User: The target is catechol 2,3-dioxygenase from Geodermatophilus, possibly just one domain, and the site spans several strands and nearby loops.

Target sequence: MDVAVVSVPVSDQEAAVRFWTGTAGLQVLADAEFAPGVRWVQVGVLGAATSLSLVTWFERMPPGSLQGVVFEVDDVDAAYARLSAAGLRFEGPLTTEAWGRQAVFRDPDGNGFVLSGRAPR

Starting minibinder, 76 residues: MVVEHETPKGNIYRGEILGYTKTSVRIRLYYYKKSEKTPDEAEPVAKVEIMAPVKSEEDAVRAVNRFLRYLGAFFG

In silico complex, binder last:
Amino acid sequence: MDVAVVSVPVSDQEAAVRFWTGTAGLQVLADAEFAPGVRWVQVGVLGAATSLSLVTWFERMPPGSLQGVVFEVDDVDAAYARLSAAGLRFEGPLTTEAWGRQAVFRDPDGNGFVLSGRAPR
Amino acid sequence: MVVEHETPKGNIYRGEILGYTKTSVRIRLYYYKKSEKTPDEAEPVAKVEIMAPVKSEEDAVRAVNRFLRYLGAFFG
Repeated sequence: MDVAVVSVPVSDQEAAVRFWTGTAGLQVLADAEFAPGVRWVQVGVLGAATSLSLVTWFERMPPGSLQGVVFEVDDVDAAYARLSAAGLRFEGPLTTEAWGRQAVFRDPDGNGFVLSGRAPR
Repeated sequence: MVVEHETPKGNIYRGEILGYTKTSVRIRLYYYKKSEKTPDEAEPVAKVEIMAPVKSEEDAVRAVNRFLRYLGAFFG
């Protein structure tokens, strides 16, 4: 059993796509609008087990209400530098914990994400 | 090739594979509301054509089927 899709509650799907593809460097995996206001938007890394859906329709998930999604990367220092240069704002510098190095960032609606990598040896 | 998913509410999502490149699939999507008619007899509520990335042509049918299931789960 795998987690296939995580729903990210957003206010504006176009702005969210620009953030995730332009700033965060993910790929559009599917984008289909089959009626006004009925648009499926999915971003991620092709072939990865989990992807994000950018959603506007869950009443119990107001835009910006998602927190604690973790992006694990091999070289977190390189990723932090690249994302910062692309305009992504982190809520502070990379910090080192016993379990790894990490920093928090948010999307345009304030959903919270963790960039994480292994602690240095 | 045509793939379908019927939701518990009786709505039908249909995906027609129109063609492939090495890295993408072109799909025509159809949406049918619950009806006493079959999809062959009914007019779709929506019809749209998209391109989606795939790892290979071999995986395209599975990817389209998965996509229709997501549409059904989220929109009914």

How are mutations to this binder judged?

Expert: Each candidate is compared with the incumbent, the best design so far. All structures and binding effects here are computed, not measured in a laboratory.

User: Binder K55 touches target L46 and G47, F67 touches target A30 and W40, and F74 touches target W40 and F58. Do K55->E, F67->V and F74->K leave the target bound more firmly?

Expert: No, less firmly in the prediction, with no reliable pose. Removing two aromatic rings from target W40 may be responsible, though no mutation is isolated.

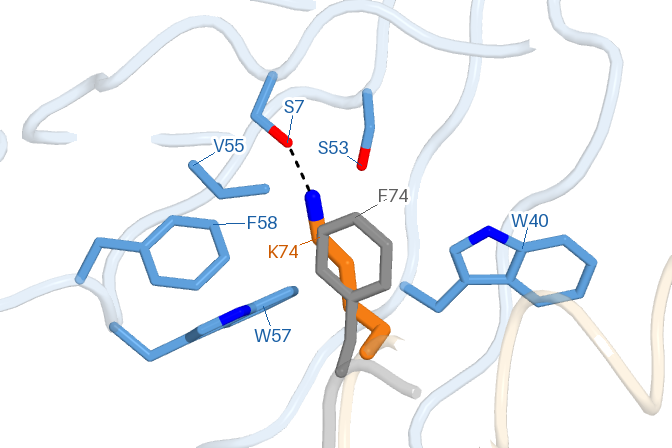
F74->K near target W40, W57 and F58, with the old side chain gray, the new one orange and target residues blue. The close-ups each come from a single predicted structure, whose polar contacts are dashed; the text goes by what most predictions agree on, which may be fewer bonds.

User: Binder Y13 contacts target F34, P53 contacts target L29 and L46, and L71 contacts target F34 and W40. Can Y13->H, P53->V and L71->A be regarded as beneficial?

Expert: No, they are predicted to be detrimental. The binder's placement becomes uncertain, perhaps through lost hydrophobic packing.

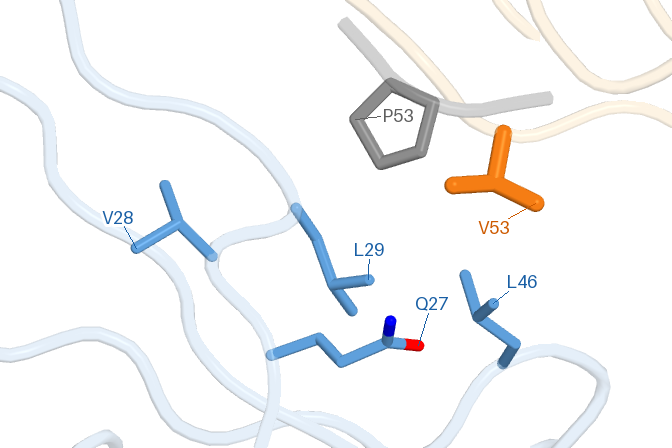
P53->V beside target L29 and L46.

User: Binder L29 grazes target A32, K55 meets target L46 and G47, and F74 meets target W40 and F58. Are L29->N, K55->Y and F74->Q likely to reinforce the interaction?

Expert: Yes, the predicted reinforcement is large, making this the incumbent. Binder Q74 keeps both neighbors and hydrogen-bonds to target W57, N29 grazes target F34, and Y55 has no stable contact. The pose shifts: binder T23, V45 and V48 gain target L46, F34 and A32 respectively, while some packing disappears, including binder I50 against target A32. The new seating may explain the gain, but no single mutation can be credited.

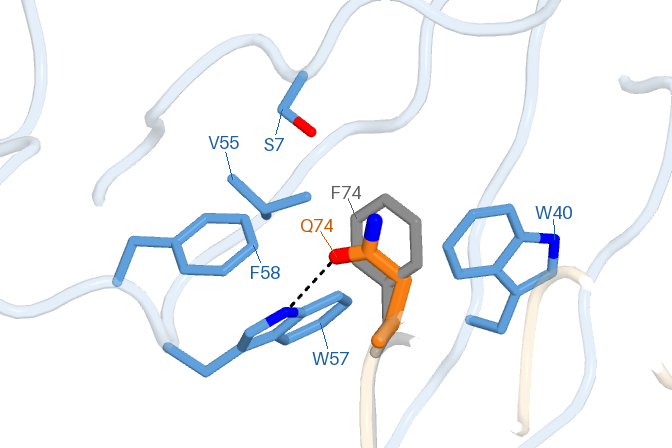
F74->Q near target W40, W57 and F58.

User: Binder Y31 rests against target F34 and A35. Does the Y31->D variant retain, exceed or fall short of the incumbent's binding?

Expert: It falls far short in the prediction, and no dependable pose emerges. A short, charged aspartate probably cannot replace a ring covering nonpolar surface.

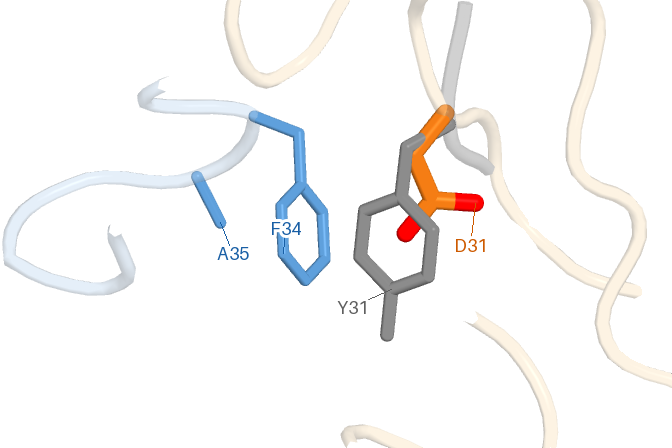
Y31->D, laid onto the earlier design's pose, beside target F34 and A35.

User: Binder A46 skims target E33, E49 skims target L29 and A30, and Q74 contacts target W40, W57 and F58. Do A46->G, E49->D and Q74->E make the binder stickier?

Expert: No, it is modelled as far less sticky, without a trustworthy pose. Glycine may loosen the strand, and glutamate may be costly to bury among aromatic rings.

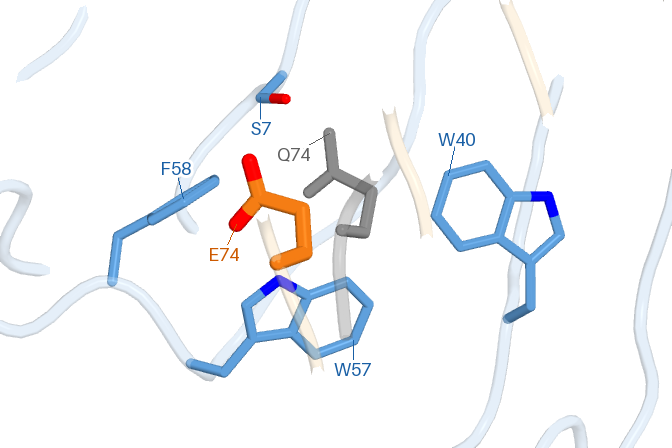
Q74->E near target W40, W57 and F58.

User: With binder E49 only skimming target L29 and A30, I'm curious whether E49->Y holds the target more firmly.

Expert: No, less firmly, as computed. The tyrosine brushes the same residues plus target D31, which does not explain the loss.

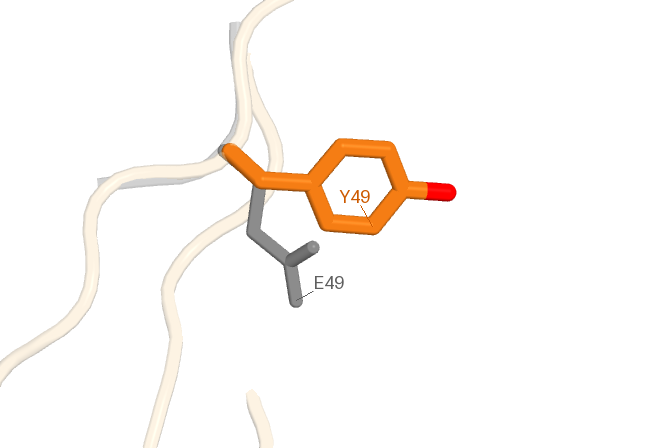
E49->Y, with no target residue close enough to draw.

User: Binder N29 grazes target F34, E49 grazes target L29 and A30, and I50 grazes target L29. Do N29->V, E49->T and I50->W benefit engagement?

Expert: No, the predicted effect is detrimental. Binder V29 packs against target F34 and W50 against target L29, A30 and Q42, while T49 stays peripheral. However, binder Y13 and Y31 lose target F34, which may outweigh the added contacts.

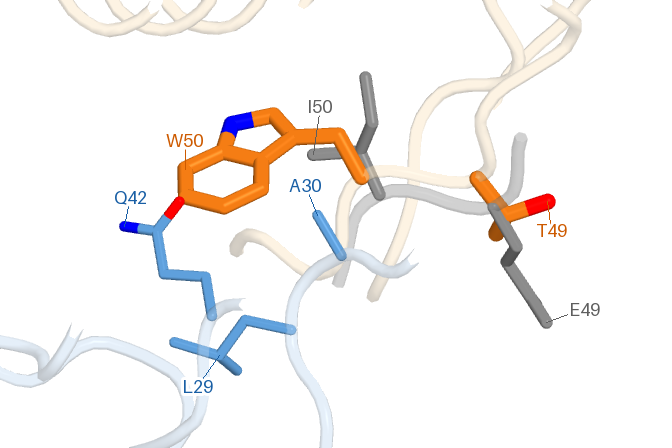
I50->W and E49->T beside target L29, A30 and Q42.

User: Binder L71, on the helix, lies against target F34 and W40. Is L71->I likely to reinforce the interaction?

Expert: No, it is expected to undermine it. Isoleucine keeps both partners, but binder Y31 loses target F34 and binder F67 loses target A32. Despite gains elsewhere, branching nearer the backbone may disturb the fit.

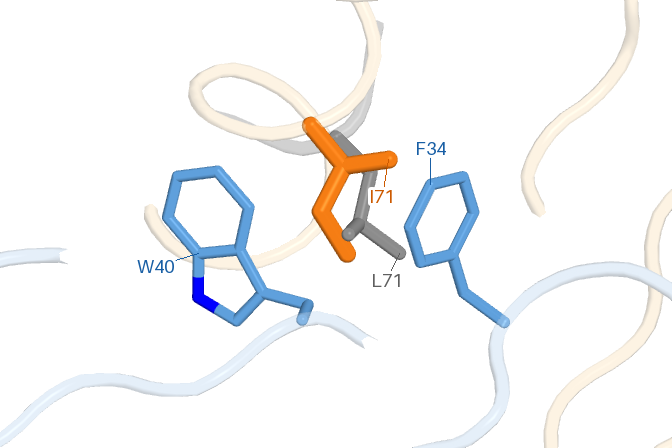
L71->I against target F34 and W40.

User: Binder P53 touches target L46 and G47, N65 has no stable contact, and Q74 meets target W40, W57 and F58. Determine how a candidate with P53->I, N65->Q and Q74->F compares with the incumbent.

Expert: It exceeds the incumbent's predicted binding and replaces it. Binder I53 keeps the same loop contacts, Q65 still has no steady partner, and F74 packs against target W40, W57 and F58. A ring plausibly suits that aromatic patch better than the lost hydrogen bond, though the mutations' effects cannot be separated.

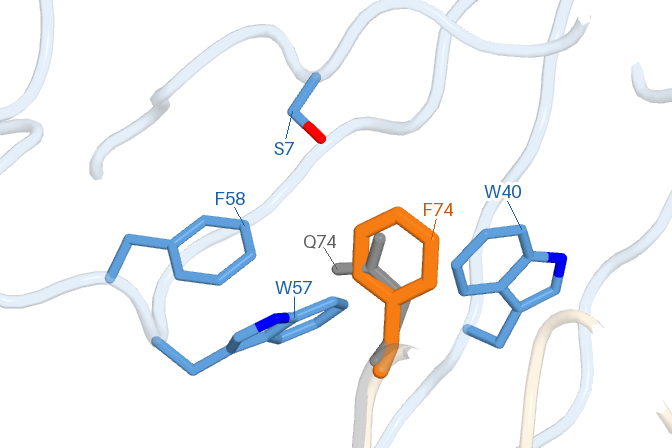
Q74->F near target W40, W57 and F58.

User: Binder E49 skims target L29 and A30, F67 contacts target A30, A32 and W40, and F75 contacts target F34, V38, W40 and W57. Do E49->W, F67->M and F75->A make it stickier?

Expert: No, far less sticky by prediction. Binder W49 stays marginal, M67 meets target F34 and W40, and A75 keeps only target V38. Binder Y13, Y31 and V45 all lose target F34, suggesting that the hydrophobic cluster is disrupted.

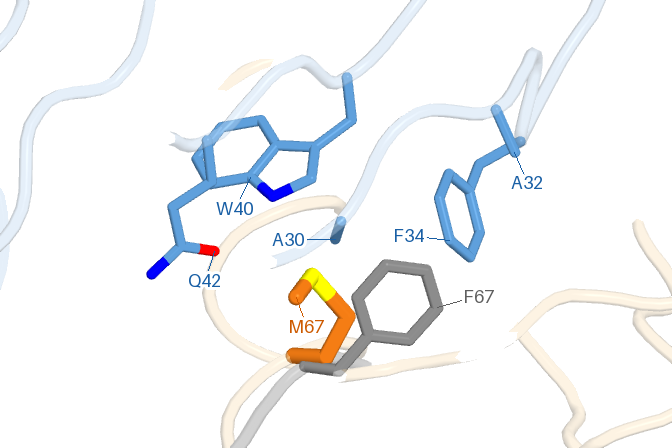
F67->M near target A30, A32, F34 and W40.

User: Binder M51 packs against target L29 and shares a backbone hydrogen bond with it. Does M51->Q leave the target bound more firmly?

Expert: No, about as firmly in the model, so the incumbent stays. Both contacts persist, probably because backbone pairing depends little on this side chain.

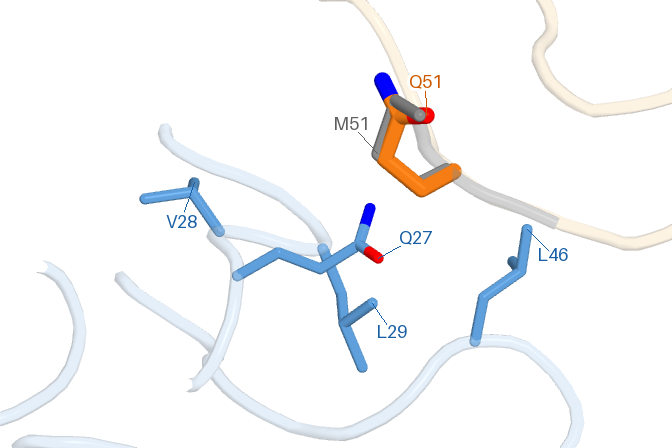
M51->Q beside target Q27, V28 and L29.

User: Binder M51 pairs with target L29, while F67 and F75 pack around target W40. Can M51->Y, F67->D and F75->S be considered beneficial?

Expert: No, they are predicted to be highly detrimental. Binder Y51 keeps the pairing, but D67 and S75 make only glancing contact, and the pose shifts. Small polar groups likely leave the hydrophobic patch poorly covered.

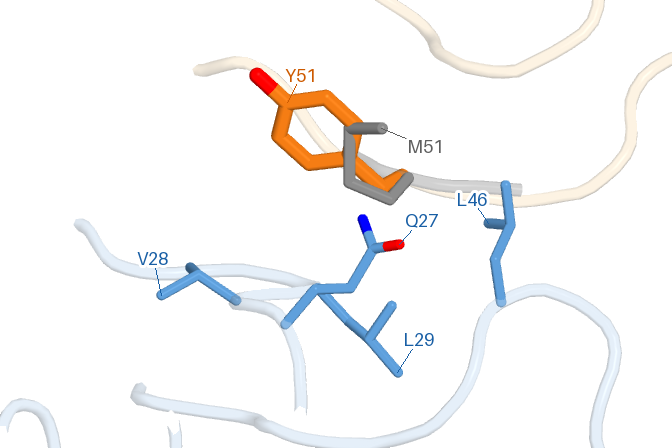
M51->Y beside target Q27, V28 and L29.

User: Binder Y13 touches target F34, and F67 and F75 both reach target W40. Are Y13->L, F67->L and F75->W likely to reinforce binding?

Expert: No, modelled binding is severely undermined. Binder L13 has no stable contact, L67 keeps only target W40, and W75 keeps only target F34 and V38. Shape appears to matter as well as hydrophobicity.

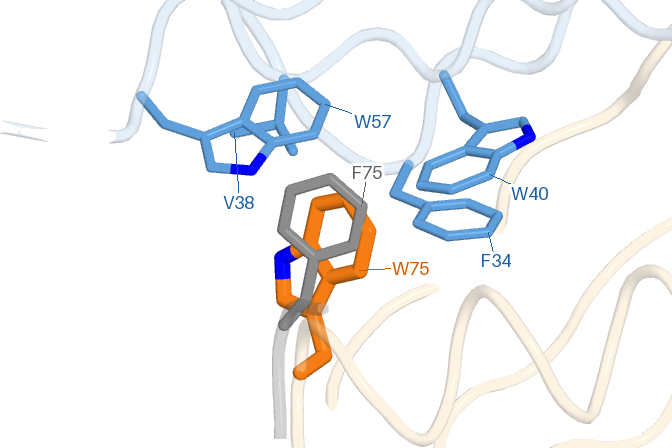
F75->W among target F34, V38, W40 and W57.

User: Binder F75 spans target F34, V38, W40 and W57. Does F75->I retain, exceed or fall short of the incumbent's binding?

Expert: It is predicted to fall short. Isoleucine keeps target F34 and W57 but loses V38 and W40, presumably lacking the ring's reach.

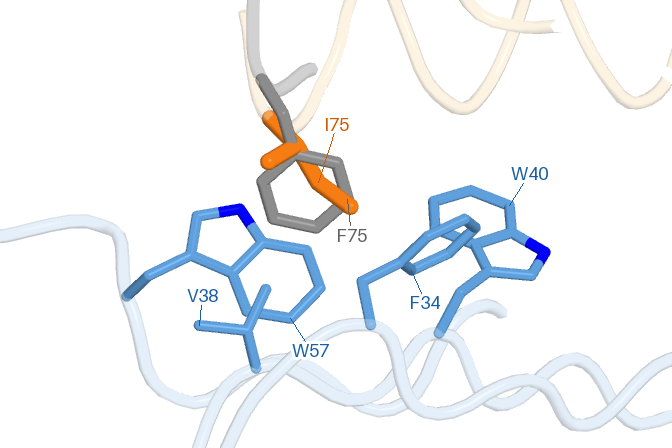
F75->I among target F34, V38, W40 and W57.

User: Binder N29, on a strand, only grazes target F34. Does N29->L make the binder stickier?

Expert: Yes, it is computed to be stickier and becomes the incumbent. Leucine packs against target F34, and its nonpolar side chain likely suits that ring better than an amide does.

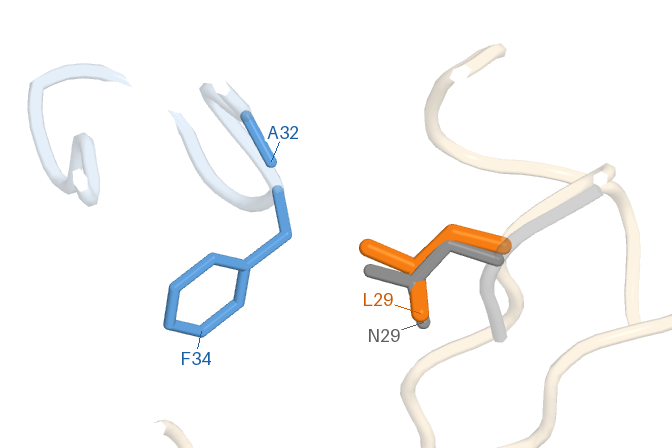
N29->L beside target A32 and F34.

User: Binder Y13 touches target F34, E49 skims target L29 and A30, and L71 touches target F34 and W40. Do Y13->H, E49->P and L71->K give a firmer hold?

Expert: No, the predicted hold is far weaker. The pose shifts, binder H13 and P49 make only light contact, and K71 lies against target F34 and W40. A buried charge and a proline within a strand could both contribute.

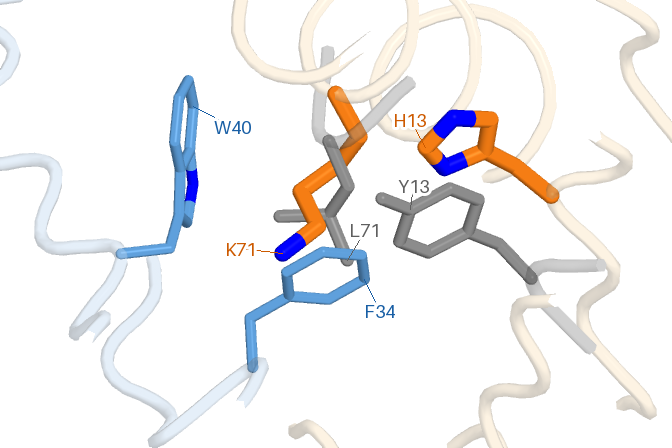
L71->K and Y13->H near target F34 and W40.

User: Binder F67 sits against target A30 and W40. Can F67->R be regarded as beneficial?

Expert: No, it is strongly detrimental in the prediction, leaving no reliable pose. Arginine's charge probably suits this nonpolar spot poorly.

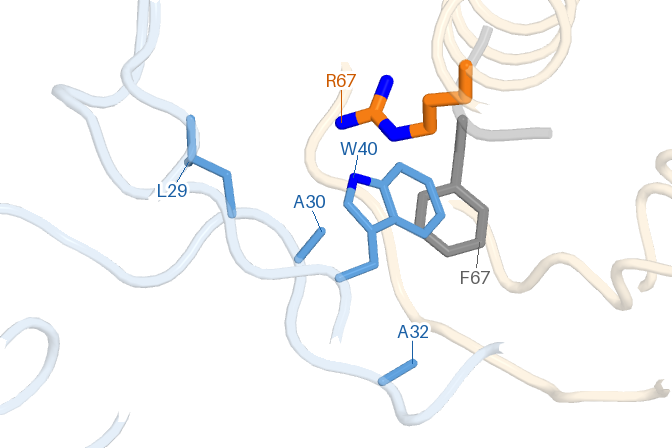
F67->R near target A30, A32 and W40.

User: Binder L71 contacts target F34 and W40. Is L71->F likely to reinforce the interaction?

Expert: No, it is expected to undermine it greatly, and the binder cannot be placed with confidence. The ring may be too bulky for the space leucine fills.

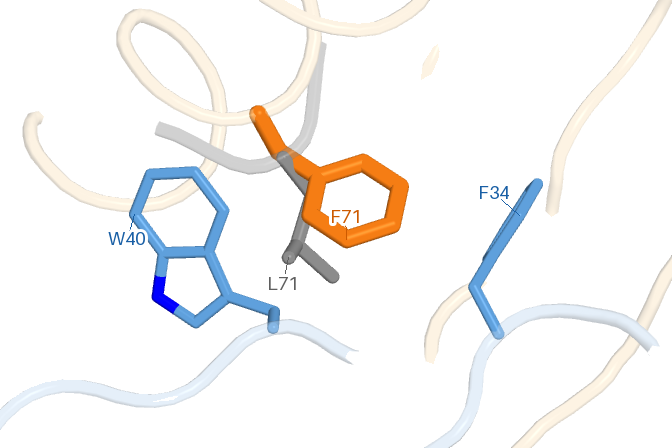
L71->F against target F34 and W40.

User: Which design is best overall?

Expert: It is the incumbent established by N29->L: MVVEHETPKGNIYRGEILGYTKTSVRIRLYYYKKSEKTPDEAEPVAKVEIMAIVYSEEDAVRAVQRFLRYLGAFFG

Its predicted binding is far better than the start's, with a confidently modelled interface. Binder positions 29 and 74 are back to their starting residues, leaving P53->I, K55->Y and N65->Q as the net mutations. None is tested alone, and their contacts do not readily explain the gain.

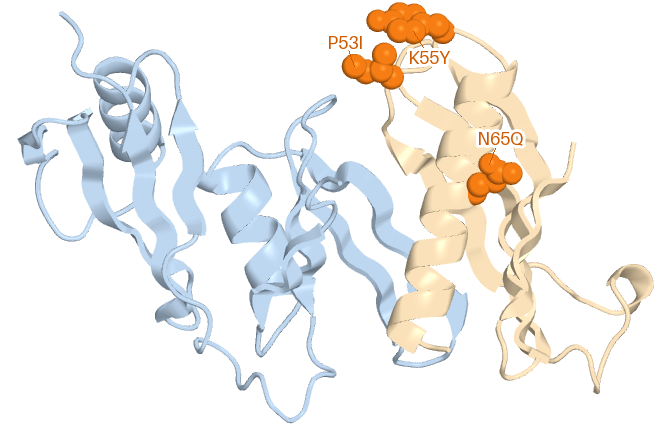
The final complex, with the target pale blue, the binder pale orange and side chains that differ from the start as orange spheres.

User: What does this target want from a binder?

Expert: The predictions favor a closely fitted hydrophobic face over target F34, W40, W57 and F58. On the binder's helix, that means phenylalanine at 67, 74 and 75 and leucine at 71, alongside the untested Y70, although glutamine at 74 also appears in an improved candidate. From the binder's strands, Y13, L29, Y31 and V45 surround target F34. Binder position 51 pairs with the backbone of target L29 as either methionine or glutamine, and binder I53 covers target L46 and G47.

The predictions disfavor aspartate at binder position 31, arginine at 67, isoleucine or phenylalanine at 71, and isoleucine at 75. Combinations that put charge against the aromatic patch also fare poorly, and no candidate that replaces the peripheral binder E49 improves on its incumbent.